The target was a HicA-family addiction module toxin from a Chloroflexota bacterium: MLISEARAVAKRDNRVDAMRRNPSSVRFDDLCRLLEDHGFTMRPHSGGSHRVFRHPQLADNLSIPERRPAVRAVYVKKALRAIDAIEEE

The starting binder was an antibody Fv: VH: QVQLQQSGAELVRPGTSVKVSCKASGYTFTKQSIQWIKQRPGQGLEWIGVIYPDSGSTDYNANFKGKATLTADKSSSIVYMQLSSLTSDDSAVYFCARLSYYYGYALAYWGQGTTLTVSS VL: DVVMTQTPLSLPVSLGDQASISCSSSQSLQQFSGNNYLHWYLQKPGQSPKLLIYKASNRASGVPDRFSGSGSGTYFTLKISRVEAEDLGVYFCSQNGYFPGTFGGGTKLEIK

In silico complex, binder last:
């Protein structure tokens, strides 16, 4: 790997690693922002507590319930797995 | 150097089917979706659908359900689009394209286009 | 679907002129993160579209600095500070902040 390629790989999102280490402490707004920065778009919803995201590189929708003070860890892990499925350049 | 190389122009008769190809290189084929876009003169750009080569999963614009079928061959890194029951409305240039994370998931990589002419 | 409306449809210019192309959306393109997933493409005759501006205001690699994008929410502008012959063609805006992604109708930049 050339030095320039190594630096490109090093531009990966540190928030993903942080959320992997502490999935039980992730705020809903922070997870939504992470998803959007990775190309997910939130679909309009009809009033439920779940927010549905779609990514143009993924066939399946991602449904994340809004919760305070934090999203349940199982949904954070689901979101991170979805990001892993598209995070390649 | 991501490249999308499309098959050549097609001249076909109404009522038949055609299969056009998009060969991908310069990246890990199974890790990126491929989008297809139609361009008729005066009609602008119209999204047809997307294929996810790893799973073979597809999603289509409702206007192209039953018209377009997307498939992928992982061993050759080729995506195919089949258009069925061709009419003159299907005469257009068809592009395959790929998103880029580096460019905010914009369509940064485009094939050269395949011109389809449906002539009686 | 999000409708993208471009104006003008045709923009005749002289070389060296400033040019401005507008794009509006039927709903806000600003996402929870603050990003606007609005992109600009140039298609020269006989060629595929080429990305110029991504996320409203960022130039893609190799795009001259005479191209600038601005705007947020529902209204966006592409400006060319000094038109050159290589800039002629059809400009498209596109959004993919909402599924499905959609395109504006195009603006033809042409010589008077």
């Amino acid at each position: 790997m050339l030095i320039s390629e190594a630096r490109a790989v090093a531009k990966r999102d540190n928030r993903v690693d942080a959320m992997r280490r502490n999935p039980s402490s992730v705020r809903f707004d922070d997870l939504c922002r992470l998803l959007e920065d990775h190309g997910f778009t939130m679909r309009p919803h009809s009033g439920g507590s779940h927010r549905v995201f779609r990514h143009p590189q993924l066939a399946d929708n991602l449904s994340i319930p809004e919760r305070r003070p934090a999203v349940r860890a199982v949904y954070v892990k689901k979101a991170l797995r979805a990001i892993d499925a598209i995070e390649e350049e | 150097q991501v490249q999308l190389q499309q098959s050549g122009a097609e001249l076909v008769r109404p009522g038949t089917s055609v299969k056009v190809s998009c060969k991908a290189s310069g990246y890990t084929f199974t890790k990126q979706s491929i989008q297809w876009i139609k361009q008729r003169p005066g009609q602008g750009l119209e999204w047809i659908g997307v294929i996810y080569p790893d799973s073979g999963s597809t999603d289509y614009n409702a206007n192209f359900k039953g018209k377009a079928t997307l498939t992928a061959d992982k061993s050759s890194s080729i995506v195919y689009m089949q258009l069925s029951s061709l009419t003159s409305d299907d005469s257009a240039v068809y592009f395959c394209a790929r998103l880029s994370y580096y460019y905010g998931y914009a369509l940064a990589y485009w094939g050269q286009g395949t011109t389809l002419t449906v002539s009686s | 679907d999000v409708v993208m409306t471009q104006t003008p449809l045709s923009l005749p210019v002289s070389l060296g002129d400033q040019a401005s192309i507008s794009c509006s959306s039927s709903q806000s393109l600003q996402q929870f993160s603050g990003n606007n997933y609005l992109h600009w493409y140039l298609q020269k005759p006989g060629q595929s579209p080429k990305l110029l501006i991504y996320k409203a205001s960022n130039r893609a690699s190799g795009v001259p600095d005479r191209f600038s994008g601005s705007g947020s929410g529902t209204y966006f502008t592409l400006k060319i500070s000094r038109v050159e012959a290589e800039d002629l063609g059809v400009y498209f805006c596109s959004q993919n902040g909402y599924f499905p992604g959609t395109f504006g109708g195009g603006t033809k930049l042409e010589i008077k």

The site spanned a helical stretch around Glu36, the loop from Gly39 to Met42, a loop from Arg54 to Ala59, and the acidic C-terminus. Binder residues carry H: (heavy) or L: (light), target residues have no prefix, and numbering is sequential along each chain. All structures, and all verdicts on binding, came from computation rather than experiment. Each mutant was built on and compared with the baseline, the best design so far.

The first mutant carried H:Gln32→Arg, at a CDR-H1 residue that grazed Gln57 and Glu89. Predicted affinity was lower. No reliable pose emerged, so the contacts could not explain why a positive charge near an acidic tail did not help.

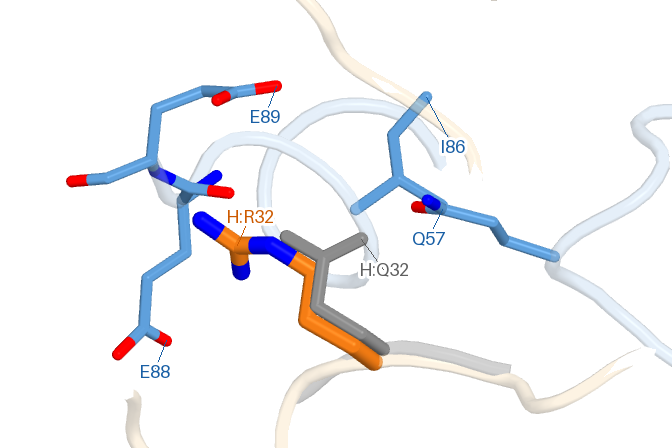
H:Gln32→Arg laid onto the baseline pose near Gln57, Glu88 and Glu89, with the old side chain gray, the new one orange and target residues blue. Here and below, any dashes link polar atoms that lie close in one sampled model; the discussion ignores those that don't recur across predictions.

H:Gln32→Arg was then combined with H:Ser33→Gln and L:Gln31→Asp. The serine had hydrogen-bonded to the Pro56 backbone, and L:Gln31 had rested on Glu36. This mutant scored below the baseline. Its pose was uncertain; aspartate might have repelled Glu36, but the arginine had already been unfavorable alone.

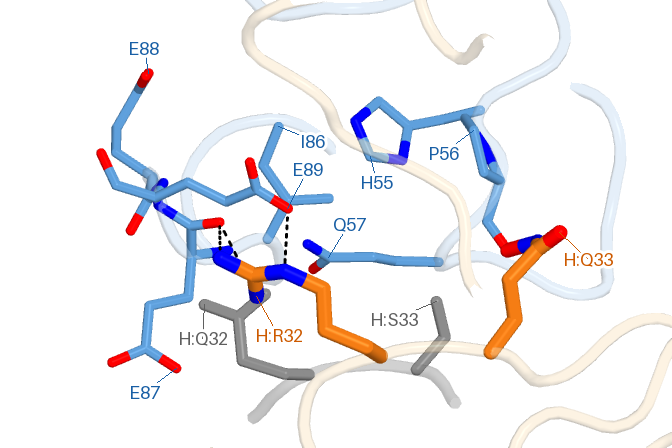
H:Gln32→Arg and H:Ser33→Gln near Pro56, Gln57 and Glu89.

H:Tyr109→Ala removed a CDR-H3 ring that only brushed Glu89. The modelled interaction was about as strong as before. Alanine made no lasting contact and neighboring contacts shifted, suggesting that the ring was dispensable. The baseline stayed.

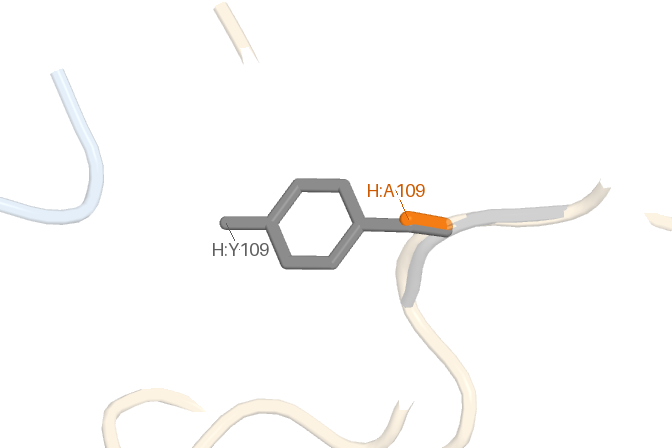
H:Tyr109→Ala, with the old binder laid onto the new pose and no target residue close enough to draw.

The next mutant joined H:Gln32→Tyr, H:Leu99→Asn and L:Tyr98→Met. The leucine had packed against Pro56, while L:Tyr98 had skimmed Met42. It scored level with the baseline and was not kept. The new tyrosine lay against Gln57 and Glu89, but asparagine made only glancing contact and methionine none that lasted, so gains and losses may have cancelled.

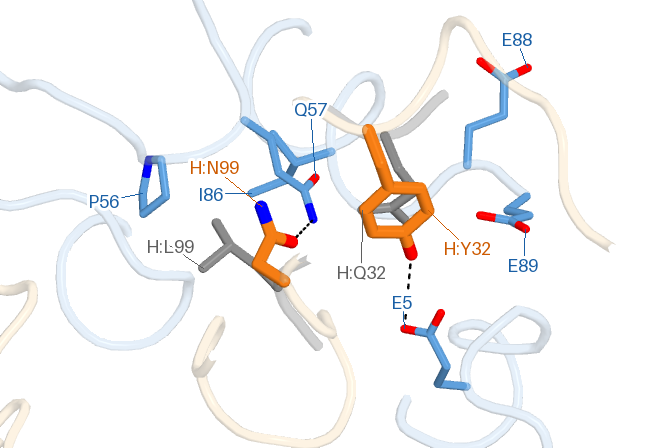
H:Gln32→Tyr and H:Leu99→Asn near Pro56, Gln57 and Glu89.

H:Tyr52→Met replaced a CDR-H2 ring lying against Leu58 and Ala59. The mutant was predicted to bind worse. It had no dependable pose, but a flexible chain may have been a poor substitute for a flat ring with a hydrogen-bonding hydroxyl.

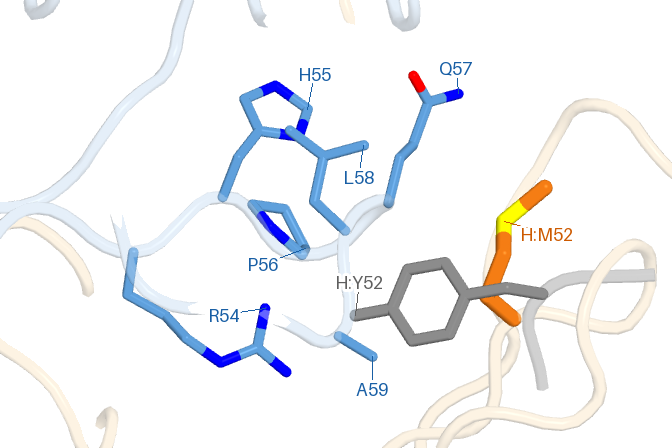
H:Tyr52→Met beside Gln57, Leu58 and Ala59.

Further along CDR-H2, H:Ser57→Asp changed a residue in faint contact with Ala59. This was inferior by the score. Without a trustworthy pose the cause remained open, though added negative charge may have suited this acid-rich site poorly.

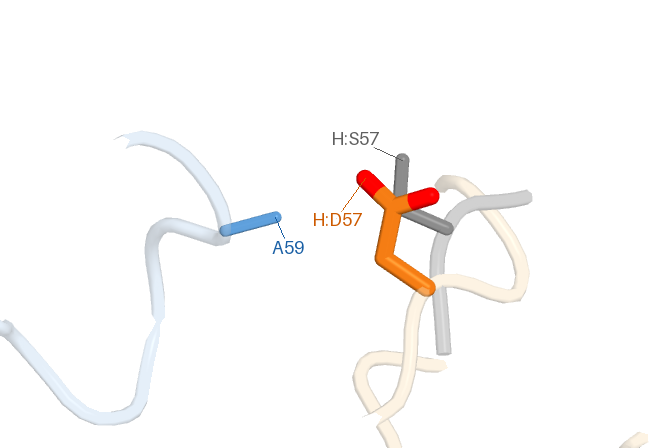
H:Ser57→Asp beside Ala59.

In CDR-L3, L:Phe99→Gln replaced a ring packed against Arg54. Predicted affinity was higher, and this became the baseline. Glutamine only lightly touched Arg43 and Arg54, and the salt bridge from H:Asp59 to Arg54 disappeared. The contacts did not explain the gain, although a flexible polar chain may have suited these charged surroundings.

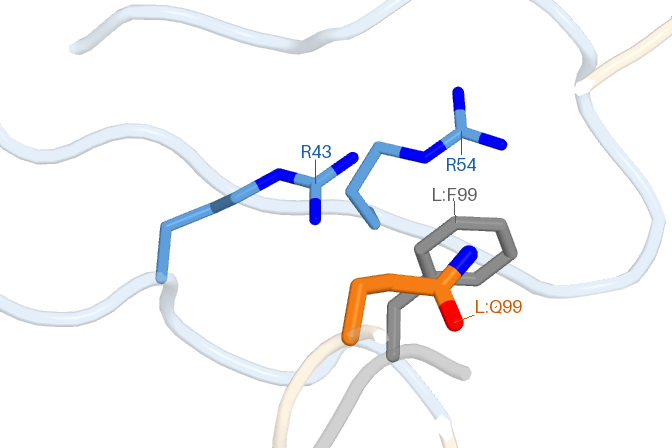
L:Phe99→Gln near Arg43 and Arg54.

L:Asn96→Ile altered a CDR-L3 residue with no lasting target contact. The modelled interaction got much stronger, and the edit was carried forward. Isoleucine packed against Pro56, and its backbone hydrogen-bonded to Arg54. Elsewhere, H:Tyr52 gained a bond to the Leu58 backbone and L:Tyr37 one to the Asp37 backbone. A branched hydrophobic side chain probably fitted the proline ring and helped seat the surrounding loops.

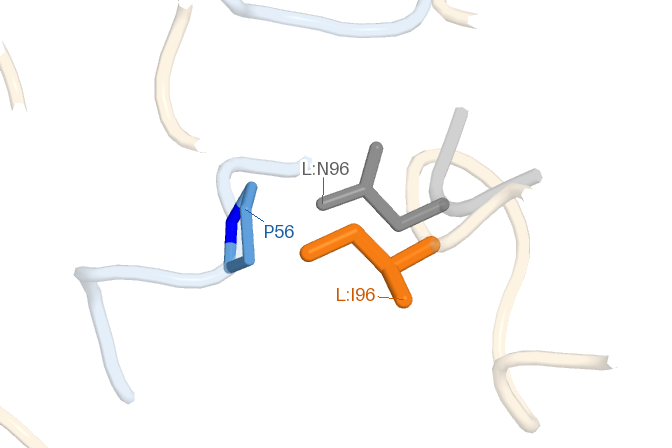
L:Asn96→Ile beside Pro56, with the old binder laid onto the new pose.

H:Tyr101→Asp, L:Phe32→Leu and L:Tyr37→Arg replaced three aromatics together. H:Tyr101 had lain against Ala10 and Glu87, L:Phe32 had covered Asp29, Cys32 and Arg33, and L:Tyr37 had bonded to the backbone of Glu36, Asp37 and Gly39. The mutant scored far below the baseline. Aspartate lost contact, leucine kept to the helix but left Asp29, and arginine bonded to Gly39 and Thr41 only. Lost packing and lost backbone bonds could both have contributed.

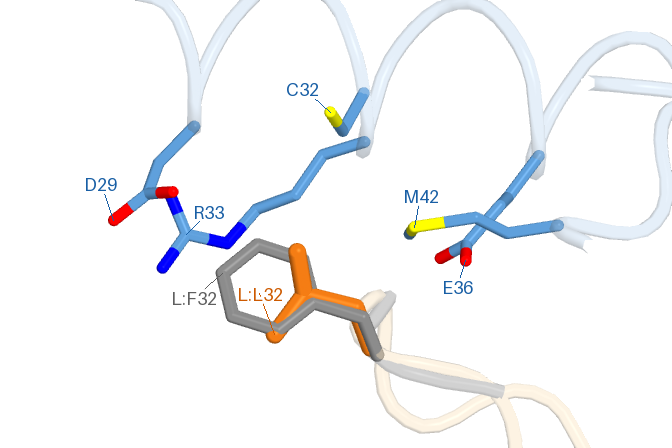
L:Phe32→Leu near Asp29, Cys32, Arg33 and Glu36.

Another mutant combined H:Arg98→Pro, H:Tyr109→Phe and L:Ser33→Ile. Neither heavy-chain residue now held a steady contact, whereas the serine sat against Arg33 and Glu36, bonding to Glu36 through both backbone and side chain. Predicted affinity was much lower. Isoleucine kept only the backbone bond, L:Gln31 lost its bonds to Phe40 and Thr41, and phenylalanine just reached Ile3. The missing hydroxyl was a plausible cause, but proline might also have distorted the base of CDR-H3.

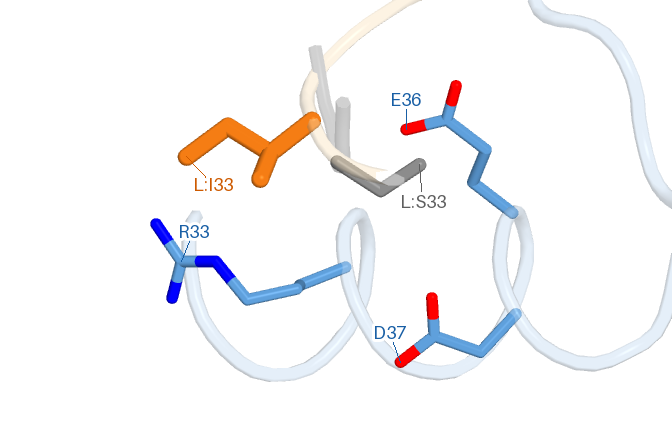
L:Ser33→Ile near Arg33, Glu36 and Asp37.

H:Tyr109→Pro and L:Ser33→Thr revisited two of those positions, alongside L:Gly97→Phe, where the glycine backbone had bonded to Arg54. The result was far inferior by the score. No pose could be trusted. Threonine retained a hydroxyl, but its branch, the proline or the loss of a flexible glycine could each have disturbed a loop.

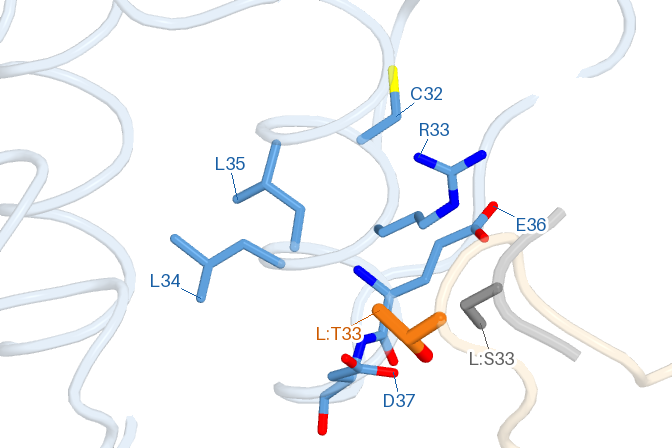
L:Ser33→Thr laid onto the baseline pose near Arg33, Glu36 and Asp37.

H:Tyr105→Phe removed the hydroxyl from a CDR-H3 ring nestled against His38, Gly39, His55 and Ile86. Predicted affinity was essentially unchanged, and the baseline stood. Phenylalanine touched the same residues, implying that the ring did the work.

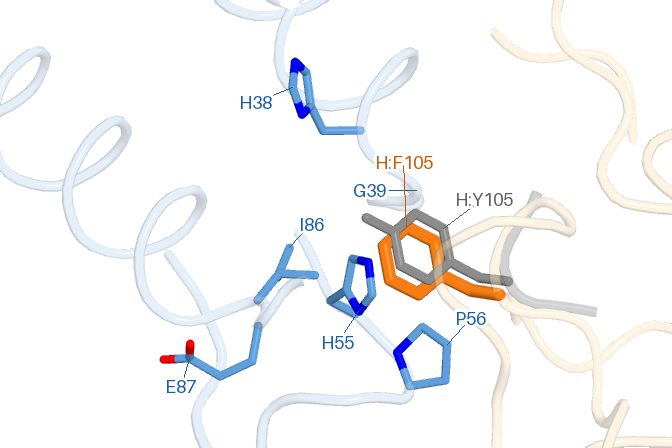
H:Tyr105→Phe among His38, Gly39, His55 and Ile86.

H:Tyr103→Asp changed a nearby residue with no persistent target contact. The modelled interaction got much weaker. Aspartate made no steady contact either, yet L:Gln31 lost its bonds to Phe40 and Thr41, and L:Tyr37 its bond to Asp37. The effect seemed indirect, perhaps through loop shape or long-range charge repulsion.

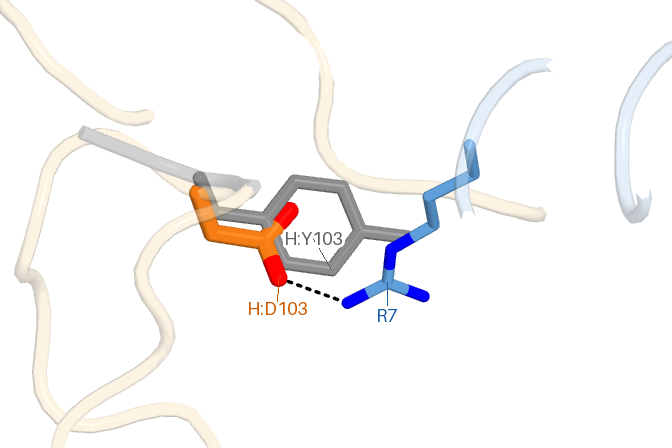
H:Tyr103→Asp near Arg7.

H:Gln32→Gly deleted a side chain that by now hydrogen-bonded to Gln57. The mutant scored about the same and was not adopted. Glycine hardly reached Gln57, while H:Ser33 gained a bond to the Pro56 backbone, so the glutamine appeared replaceable.

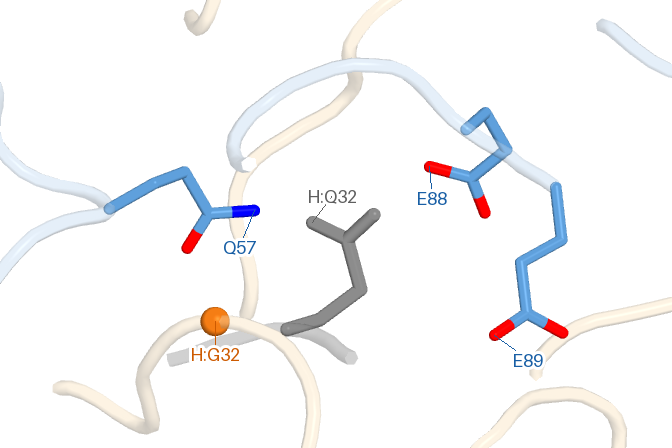
H:Gln32→Gly near Gln57, Glu88 and Glu89.

H:Tyr105→Phe returned with L:Ala56→Val and L:Gln99→Arg. The CDR-L2 alanine had no steady contact, and the glutamine had bonded to and lain against Arg54. This mutant was predicted to bind better and became the baseline. Phenylalanine kept the tyrosine's contacts, valine made none, and arginine packed against Arg54 despite their like charges. H:Tyr101 gained Ile86, while L:Ile96 eased away from Pro56. Arginines can stack face to face, but no single edit could be credited; the phenylalanine had been neutral alone.

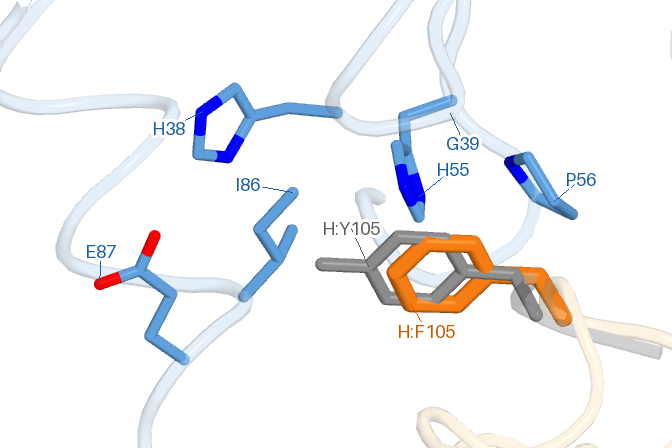
H:Tyr105→Phe near His38, Gly39, His55 and Ile86.

H:Tyr52→Phe, H:Phe105→Leu and L:Ser33→Pro came next. The tyrosine had bonded to the Pro56 and Leu58 backbones, the phenylalanine had lain against His38, Gly39, His55 and Ile86, and the serine had held Glu36. The mutant was predicted to bind far worse. H:Phe52 kept its packing without the hydrogen bonds, leucine lost His38 and Ile86, and proline, which has neither a hydroxyl nor a backbone NH, lost Glu36. Any of these losses could have mattered.

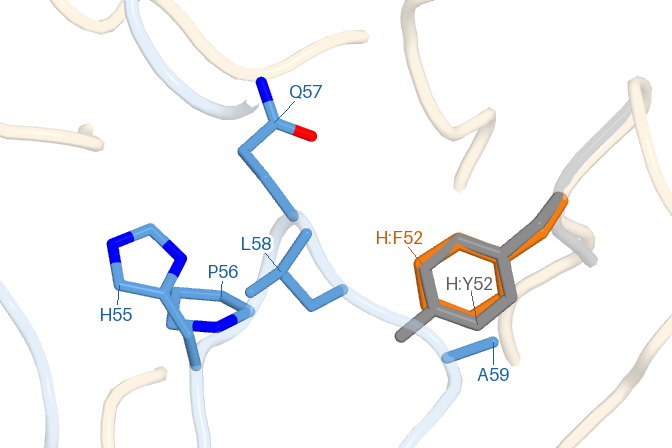
H:Tyr52→Phe beside Pro56, Gln57, Leu58 and Ala59.

A further mutant carried H:Ser33→Tyr, H:Asp59→Gln and L:Tyr37→Glu. The serine's backbone had bonded to Gln57, the aspartate had grazed Arg54, and the tyrosine had bonded to the backbone of Glu36, Asp37 and Gly39. It scored far below the baseline. The pose was unreliable, leaving crowding by the new tyrosine, or repulsion between glutamate and the acidic helix, as untested explanations.

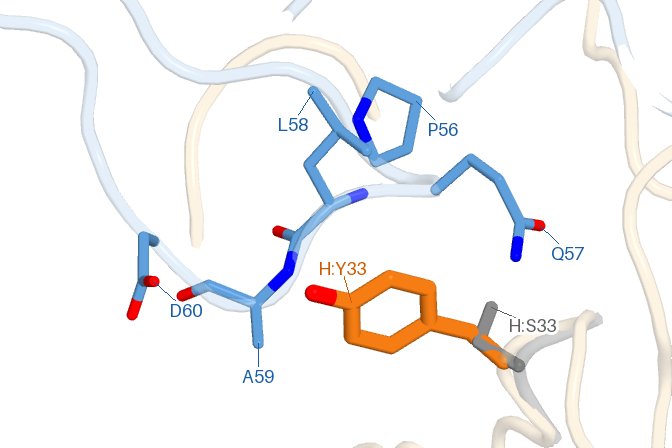
H:Ser33→Tyr laid onto the baseline pose near Pro56, Gln57 and Leu58.

L:Ile96→Gln changed a residue that now only brushed Pro56. Predicted affinity was much lower. Glutamine made no lasting contact, and H:Tyr101 lost Ile86. With both amides inferior to isoleucine, this position seemed to need hydrophobic bulk, perhaps as much to support the loops as to touch the target.

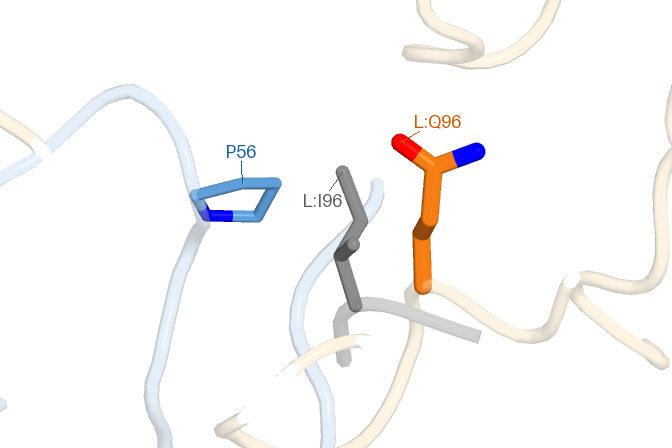
L:Ile96→Gln beside Pro56.

The best design carried H:Tyr105→Phe, L:Ala56→Val, L:Asn96→Ile and L:Phe99→Arg. It had a confidently modelled interface and was predicted to bind far better than the start: VH: QVQLQQSGAELVRPGTSVKVSCKASGYTFTKQSIQWIKQRPGQGLEWIGVIYPDSGSTDYNANFKGKATLTADKSSSIVYMQLSSLTSDDSAVYFCARLSYYYGFALAYWGQGTTLTVSS VL: DVVMTQTPLSLPVSLGDQASISCSSSQSLQQFSGNNYLHWYLQKPGQSPKLLIYKVSNRASGVPDRFSGSGSGTYFTLKISRVEAEDLGVYFCSQIGYRPGTFGGGTKLEIK

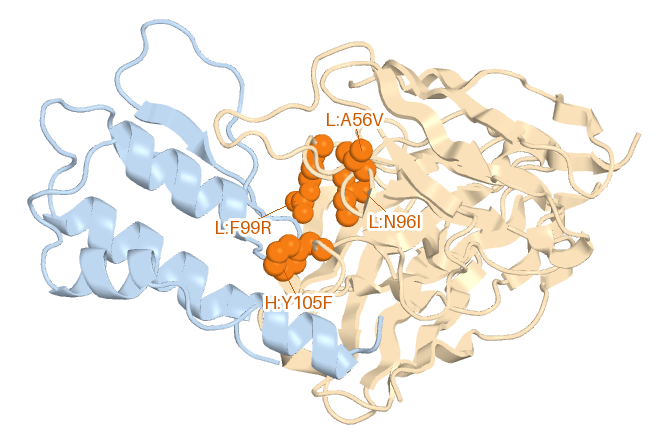
The final complex, with the target pale blue, the binder pale orange and side chains that differ from the start as orange spheres.

Overall, the predictions favored a binder that held both the Glu36 helix and the Pro56 loop. On the helix side, they favored L:Gln31 bonding to Phe40 and Thr41, a ring at L:32, a small serine at L:33 for Glu36, and L:Tyr37 bonding to the backbone, although these positions were only changed in combination. On the loop side, they favored tyrosine at H:52 and, most clearly, isoleucine at L:96. An aromatic ring at H:105, with or without a hydroxyl, suited the surface around His38 and His55, and H:Tyr101 covered Ala10 and Ile86. Beside Arg54, a long polar side chain at L:99 was preferred to phenylalanine.

The predictions tolerated alanine at H:109 and glycine at H:32, but disfavored arginine at H:32, amides at L:96 and the loss of H:Tyr103. Every mutant that added an acidic residue or a proline, or enlarged Ser33 of either chain, scored below its baseline, though most of these carried other edits too.